# Designing a minibinder for a Paracoccus MarR regulator

The target is a DNA-binding transcriptional regulator of the MarR family from Paracoccus, possibly just one domain of it. The site is mostly helical, with some loop residues, and is rich in glutamate. The binder is an 83-residue miniprotein. All structures and binding outcomes here are computed, and none has been checked by experiment.

Target sequence: MQRHDMTRAADSRLEKEQQLRRDLRSVLRKVLRLDATVARRLGIHGTDLASLELLETADEPVTPTMLSDYLGISTGSATAAIDRLERAGFVRRVPNSHDRRGIIIEPVEGQQERLLSAYHQLRSRYAELIEGISDDELDVINRFLKGIERIELS

Starting binder sequence: MYRFLLKLNREQLERVLKLAISFTKKPKLRRRYERLARRILKDPKNEEKAMMVFFLIEDLVKYGAMSAEDGRRVIELGKKLAQ

Predicted complex (target, then binder):
Amino acid sequence: MQRHDMTRAADSRLEKEQQLRRDLRSVLRKVLRLDATVARRLGIHGTDLASLELLETADEPVTPTMLSDYLGISTGSATAAIDRLERAGFVRRVPNSHDRRGIIIEPVEGQQERLLSAYHQLRSRYAELIEGISDDELDVINRFLKGIERIELS
Amino acid sequence: MYRFLLKLNREQLERVLKLAISFTKKPKLRRRYERLARRILKDPKNEEKAMMVFFLIEDLVKYGAMSAEDGRRVIELGKKLAQ
């Protein structure tokens, strides 16, 4: 192999790396905008989805304090999120049987169906993209994404 | 990924949903998904309902209410019935 071929290959690699870094940022913005678009039609914010996920997965009654701690937000912001979710019909406030002055946040029956229905087209579009990707390619992509998740800047 | 579900008749779709629910470990989620499954079965050939079935199974695995292995078994049953 000639030295020019090795230098050209190294330049091509650098270009691919730079494109990946640009695309990572661009894709993040796009994904957030798509989620926000669907969430807006439901009368909630895209960030409110994390609140619903906690409510689905928690083994104990969820209080507003638990929600603010889970999301890493102020109690005022958690109250605003609960207000939005209640107005949109996804949650309700219920008296806390273990704290007469406190409340718990419960999902409204049927909220899972509403979320599935609202997001089905978006999830289907992601599923179609994934169908075109081989198992080996998925392993590479997943390994890269997991590598990003593990980055710490301590 | 969900389109094989459109090939299932009502009885076959019900078998897939019942298997998924039987693997669901959290009683609160099981009862909720049983109710959703009944609503889905009212219109089993609807593409939106087929999507909901597939994504319901994914969500059960995501939330830890069903193991990934059990989720694969549910999907494999659906694919086998669709042949």

Each design is made from the running best and compared with it. The starting binder holds that place at first, and all substitutions are in the binder.

## Helix 4 and the amino terminus

Design 1. If you tried F55->Q, what outcome for binding would you anticipate?

Result: A predicted decline. F55, in helix 4, lies against target R123, and with glutamine the binder cannot be placed reliably. A flexible, polar amide is probably a poor replacement for a ring that can cover arginine's flat head and hydrocarbon stem.

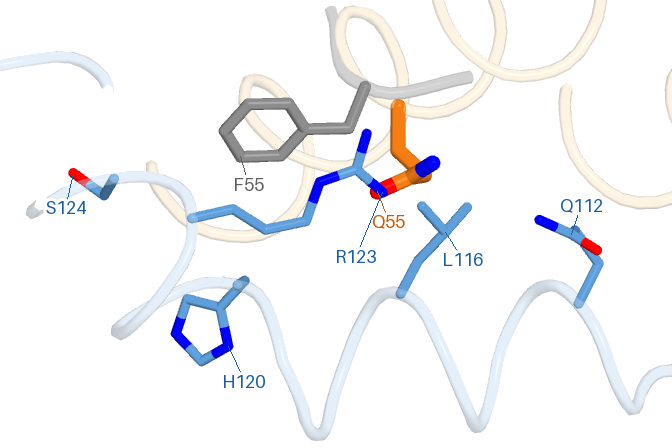
F55->Q overlaid on the earlier pose near target L116, H120 and R123, with the old side chain gray, the new one orange and target residues blue. Only one of the repeated predictions is pictured each time, with dashes for its possible hydrogen bonds; only those that persist from model to model count as bonds in the text.

Design 2. Does the F55->Y variant retain, exceed or fall short of the predicted binding of the running best?

Result: It falls short. Tyrosine keeps the ring that meets target R123, yet the binding position again becomes uncertain. The added hydroxyl may lack room or a partner. Both results suggest that this position prefers a nonpolar side chain.

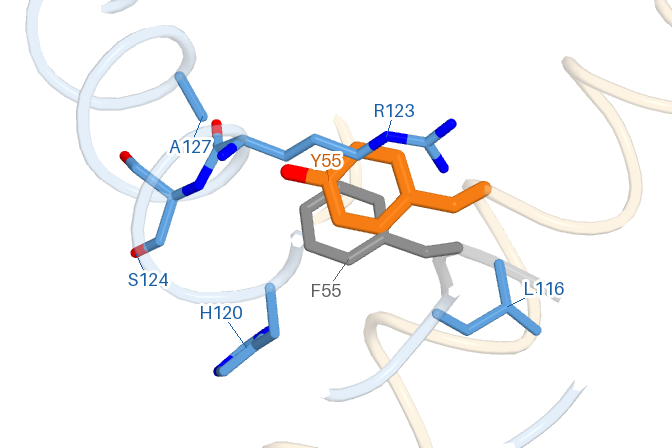
F55->Y with target H120, R123 and S124.

Design 3. Is the Y63->R variant predicted to be a poorer binder than the running best?

Result: Yes, a poorer binder. Y63, in helix 4, rests on target E53 and T57. Arginine might seem a natural partner for glutamate, but no dependable complex emerges. The ring's broad packing surface may matter more here than an opposite charge.

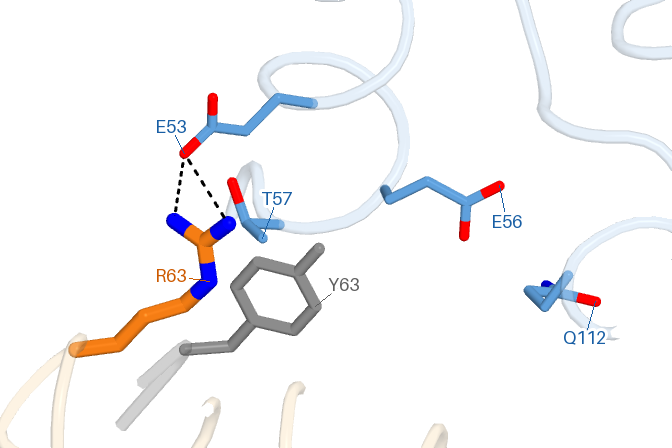
Y63->R with target E53, E56 and T57.

Design 4. What would you expect Y2->R to do to binding?

Result: Essentially no predicted change. Y2, in the opening loop, only grazes target S124. Arginine lies against target A127 instead, while binder F55 adds contacts with target H120 and S124. These bring no clear advantage, so the starting binder remains the running best.

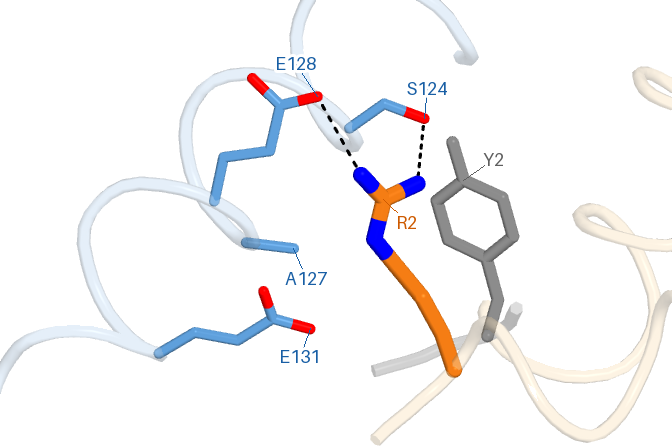
Y2->R with target S124, A127 and E131.

Design 5. Determine whether M51->A retains, exceeds or falls short of the running best's predicted binding.

Result: It exceeds it by a wide margin and becomes the running best. M51, in helix 4, touches target H120 and S124, whereas alanine touches only H120. Elsewhere, binder F55 reaches target S124, binder L56 meets target L116, and binder Y33 hydrogen-bonds to target E56. Removing bulk probably lets the helices settle together, so a smaller side chain allows more contact overall.

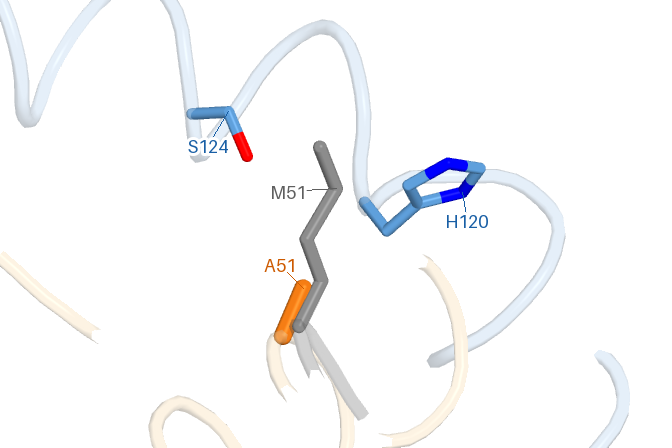
M51->A with target H120 and S124.

## Helix 3

Design 6. Is the K28->E variant expected to bind more poorly than the running best?

Result: Yes, far more poorly. K28 has no lasting contact with the target, so no lost interaction explains why the complex becomes uncertain. One possibility is that the reversed charge is repelled by nearby target E56 and D59.

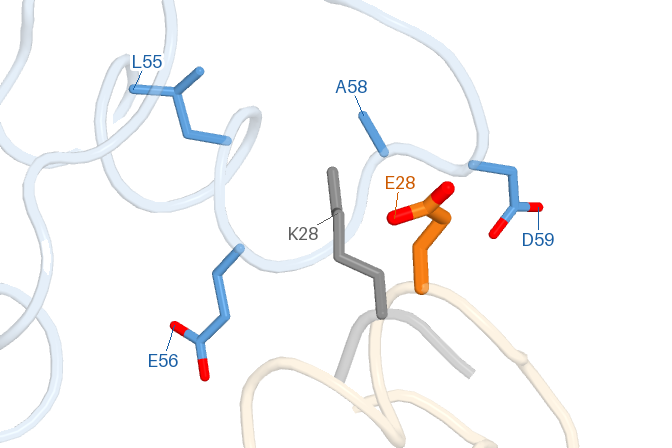
K28->E with target E56 and D59.

Design 7. If you tried L29->K, R32->K and R39->W together, what would you anticipate?

Result: A large predicted decline. In the running best, L29 lies against target E56, while R32 and R39 form salt bridges to target E56 and E113, respectively. The variant has no trustworthy binding position. Tryptophan cannot form a salt bridge, and lysine offers fewer hydrogen bonds than arginine, but this design cannot separate the substitutions' effects.

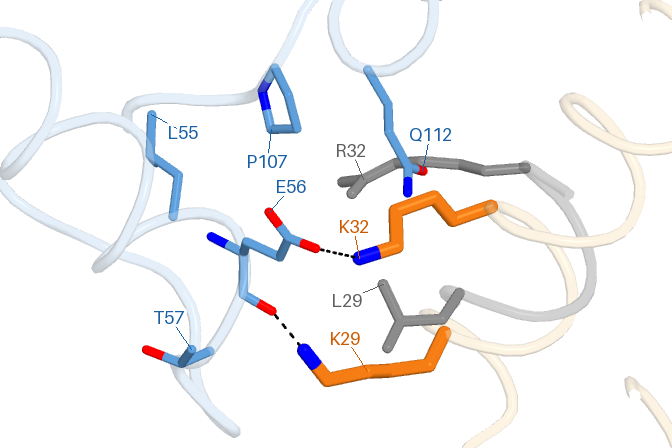
R32->K and L29->K with target E56, T57 and P107.

Design 8. Does R39->E retain, exceed or fall short of the running best's modelled binding?

Result: It falls short. R39 both leans on target E113 and pairs with its charge, whereas glutamate hardly reaches it. Binder Y63 also loses contact with target E56. Exchanging a salt bridge for a pair of like charges is the likely cost.

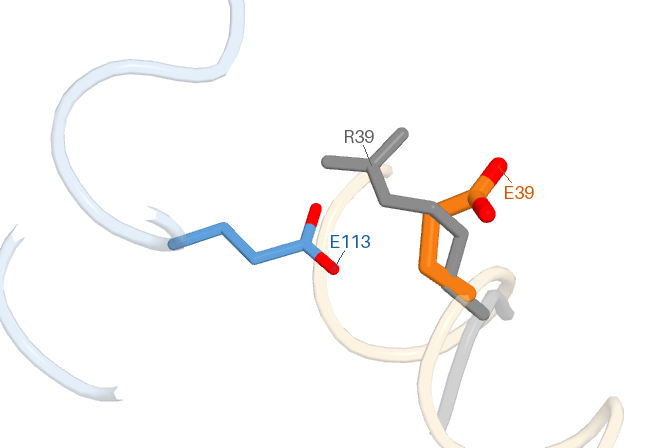
R39->E with target E113.

## Across helices 3 and 4

Design 9. Is the variant with R35->Q, M52->E and Y63->M a poorer binder in the predictions?

Result: Yes, a much poorer one. Beforehand, R35 forms a salt bridge to target E109, M52 covers target E113, L116 and S117, and Y63 covers target E53, E56 and T57. Afterwards, no arrangement is convincing. A glutamate between a leucine and another glutamate looks especially unfavorable, though the lost positive charge and ring may also contribute.

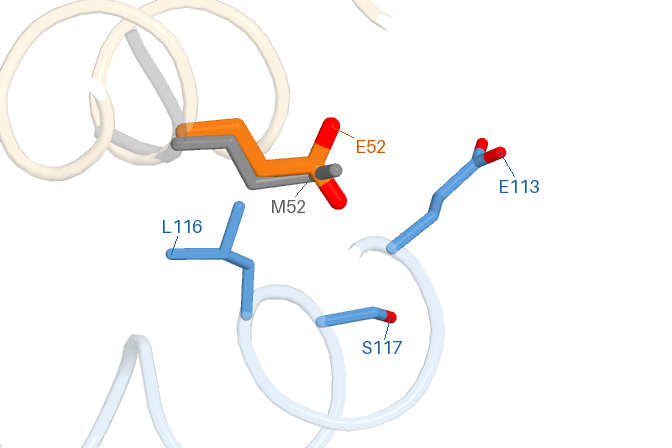
M52->E overlaid on the earlier pose with target E113, L116 and S117.

Design 10. What outcome would you anticipate from combining R35->V, R39->S and F55->M?

Result: A predicted decline. V35 still touches target E109 and S39 hydrogen-bonds to target E113, but the arginines' salt bridges are gone. Where F55 meets target R123 and S124, M55 spreads over L116, Y119, H120 and R123, with a backbone hydrogen bond to R123. Other contacts shift, and binder Y33 loses its hydrogen bond to target E56. The wider packing may not repay the lost charge pairs, although no substitution can be judged separately.

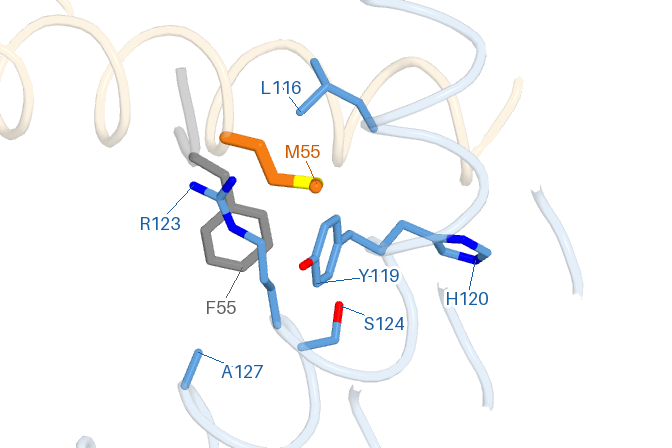
F55->M with target L116, Y119, H120 and R123.

Design 11. Determine whether K62->N retains, exceeds or falls short of the running best's predicted binding.

Result: It retains it. K62, in helix 4, just brushes target E53, and asparagine makes no persistent contact. This lysine's charge seems to contribute little. The running best still carries only M51->A.

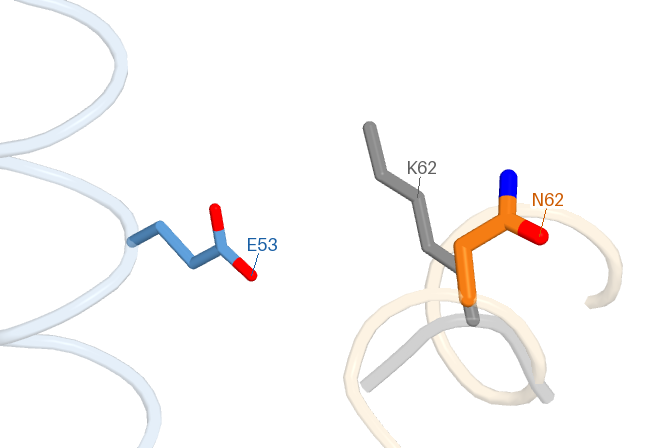
K62->N with target E53.

Design 12. Is L29->K on its own predicted to make a poorer binder?

Result: No, a better binder, and the new running best. Leucine in helix 3 simply rests on target E56, while lysine hydrogen-bonds to its backbone and probably suits the acidic surroundings better. Binder R3 and R39 gain salt bridges to target E131 and E109, respectively, though some contacts disappear, including the hydrogen bond from binder K26 to target T57. The decline in design 7 therefore seems to involve R32->K, R39->W or the combination.

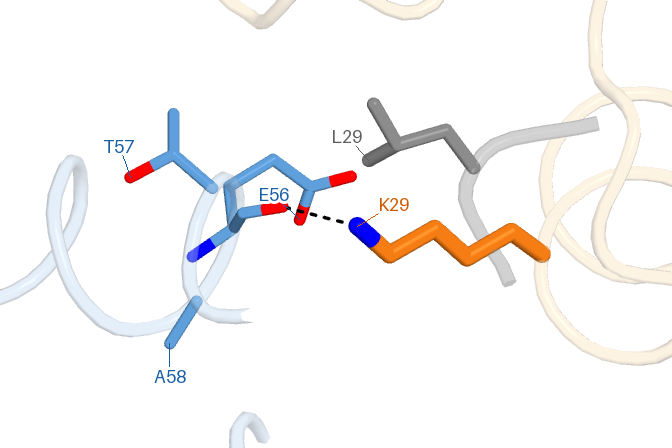
L29->K with target E56, T57 and A58.

## The middle and edges of the interface

Design 13. If you tried R3->E, Y33->F and D59->T together, what would you expect?

Result: A steep predicted decline. R3, in helix 1, pairs with target E131, Y33 in helix 3 hydrogen-bonds to target E56, and binder D59 in helix 4 pairs with target R123. Each substitution removes the group responsible, and the binder finds no reliable placement. How the loss divides among them is unknown.

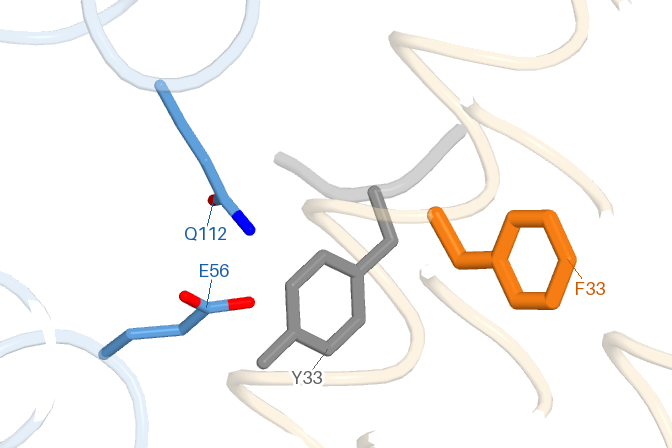
Y33->F with target E56 and Q112.

Design 14. Does L36->V retain, exceed or fall short of the running best's computed binding?

Result: It falls far short. L36, in helix 3, fits against target Q112 and E113, and with valine the complex is poorly defined. Valine is shorter and less inclined to form a helix, which might matter in this particular sequence, but the contacts do not explain so large an effect.

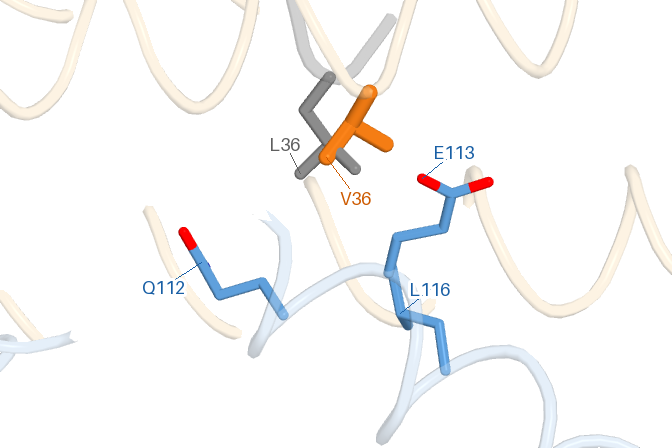
L36->V overlaid on the earlier pose with target Q112, E113 and L116.

Design 15. Is the R35->H variant predicted to be a poorer binder than the running best?

Result: Yes, a poorer binder. The salt bridge from R35 to target E109 gives way to a glancing contact. Histidine is shorter and mostly uncharged at neutral pH, so it probably lacks both the reach and the attraction.

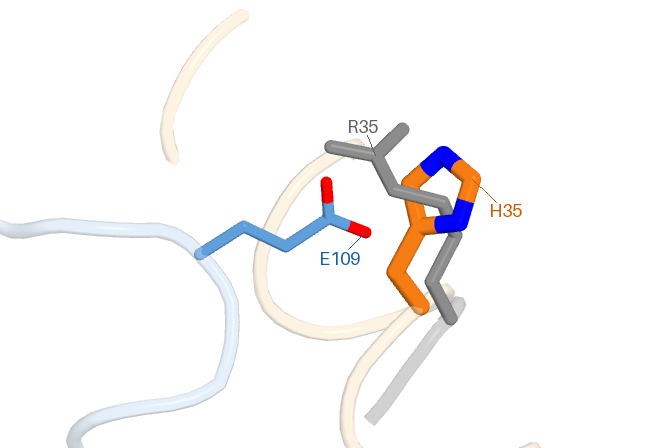
R35->H with target E109.

Design 16. What would you anticipate for binding if you tried E47->D?

Result: A predicted decline. Neither residue at this helix 4 position holds a contact with the target. However, binder E48 loses its hydrogen bond to target S117, binder A51 leaves target H120, and binder Y2 replaces M1 against target A127. Aspartate is a weaker helix former and may disturb its neighbors indirectly.

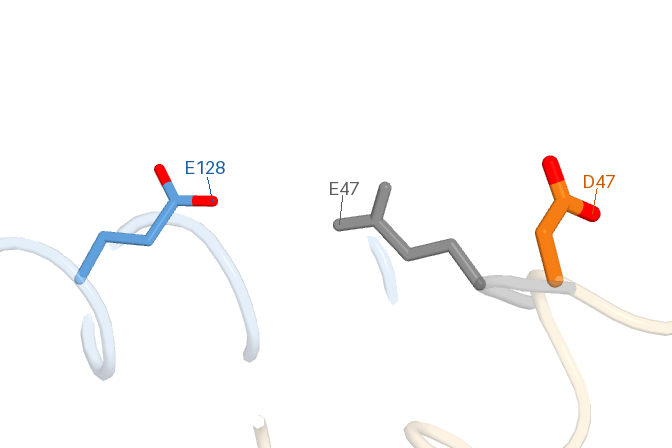
E47->D with target E128.

Design 17. Determine whether M1->S, T24->I and L36->V together retain, exceed or fall short of the running best's predicted binding.

Result: They exceed it, and all are carried forward. In the opening loop, M1 touches target A127 and I130 and makes a backbone hydrogen bond to E131. Serine instead nestles against E131 and hydrogen-bonds to it. Loop position 24 stays off the target, and V36 keeps target E113 but loses Q112. Binder Y2, R39 and M52 gain packing on target A127, E109 and E113, respectively. Since L36->V alone fares so badly, its effect appears to depend on M1->S, T24->I or both, for reasons the contacts leave open.

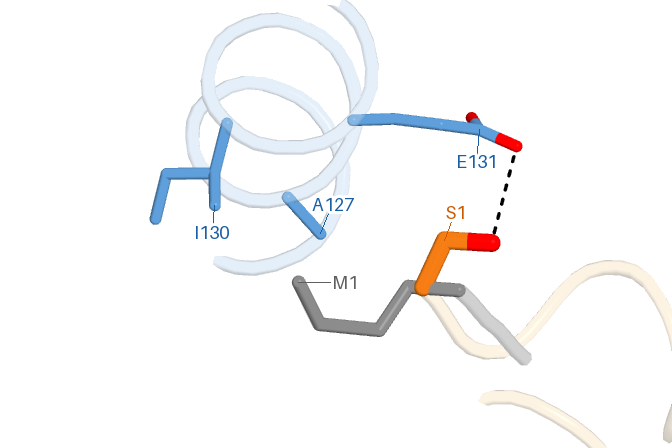
M1->S with target A127, I130 and E131.

## What the target wants from a binder

Design 17 is the best overall, carrying M1->S, T24->I, L29->K, L36->V and M51->A. Its interface is modelled with confidence, and its predicted binding is far better than that of the starting binder.

Final binder sequence: SYRFLLKLNREQLERVLKLAISFIKKPKKRRRYERVARRILKDPKNEEKAAMVFFLIEDLVKYGAMSAEDGRRVIELGKKLAQ

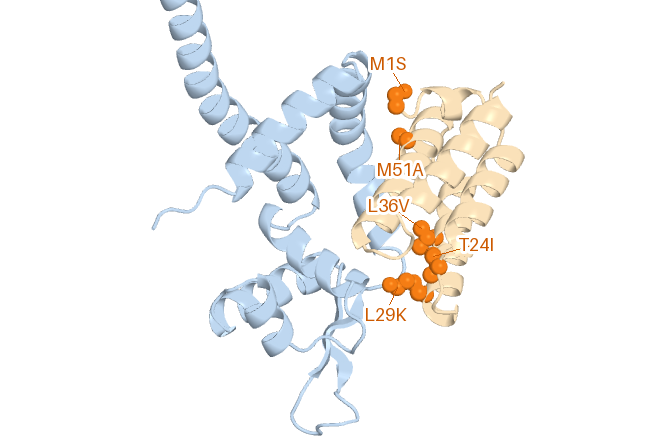
The final complex, with the target pale blue, the binder pale orange and side chains that differ from the start as orange spheres.

The predictions favor positive side chains facing the target's acidic residues. Binder K29 and R32 engage target E56, binder R35 and R39 pair with target E109, and R39 also reaches E113. At the edges, binder K26 pairs with target D59, and binder S1 and R3 hold target E131. Binder Y33 adds a hydrogen bond to target E56.

Along helix 4, the predictions favor a small residue at binder position 51 against target H120, nonpolar M52 and L56 against target L116, and phenylalanine at 55 against target R123 and S124. Binder Y63 supplies a ring over target E53, E56 and T57. Binder E58 and D59 balance target R123, and binder E48 hydrogen-bonds to target S117, though these acids are never changed singly.

In the binder, the predictions argue against glutamate at 28 or 39, histidine at 35, aspartate at 47, methionine at 51, glutamine or tyrosine at 55, and arginine at 63. Positions 2 and 62 tolerate the substitutions tried, while valine at 36 is acceptable only alongside the other substitutions of design 17.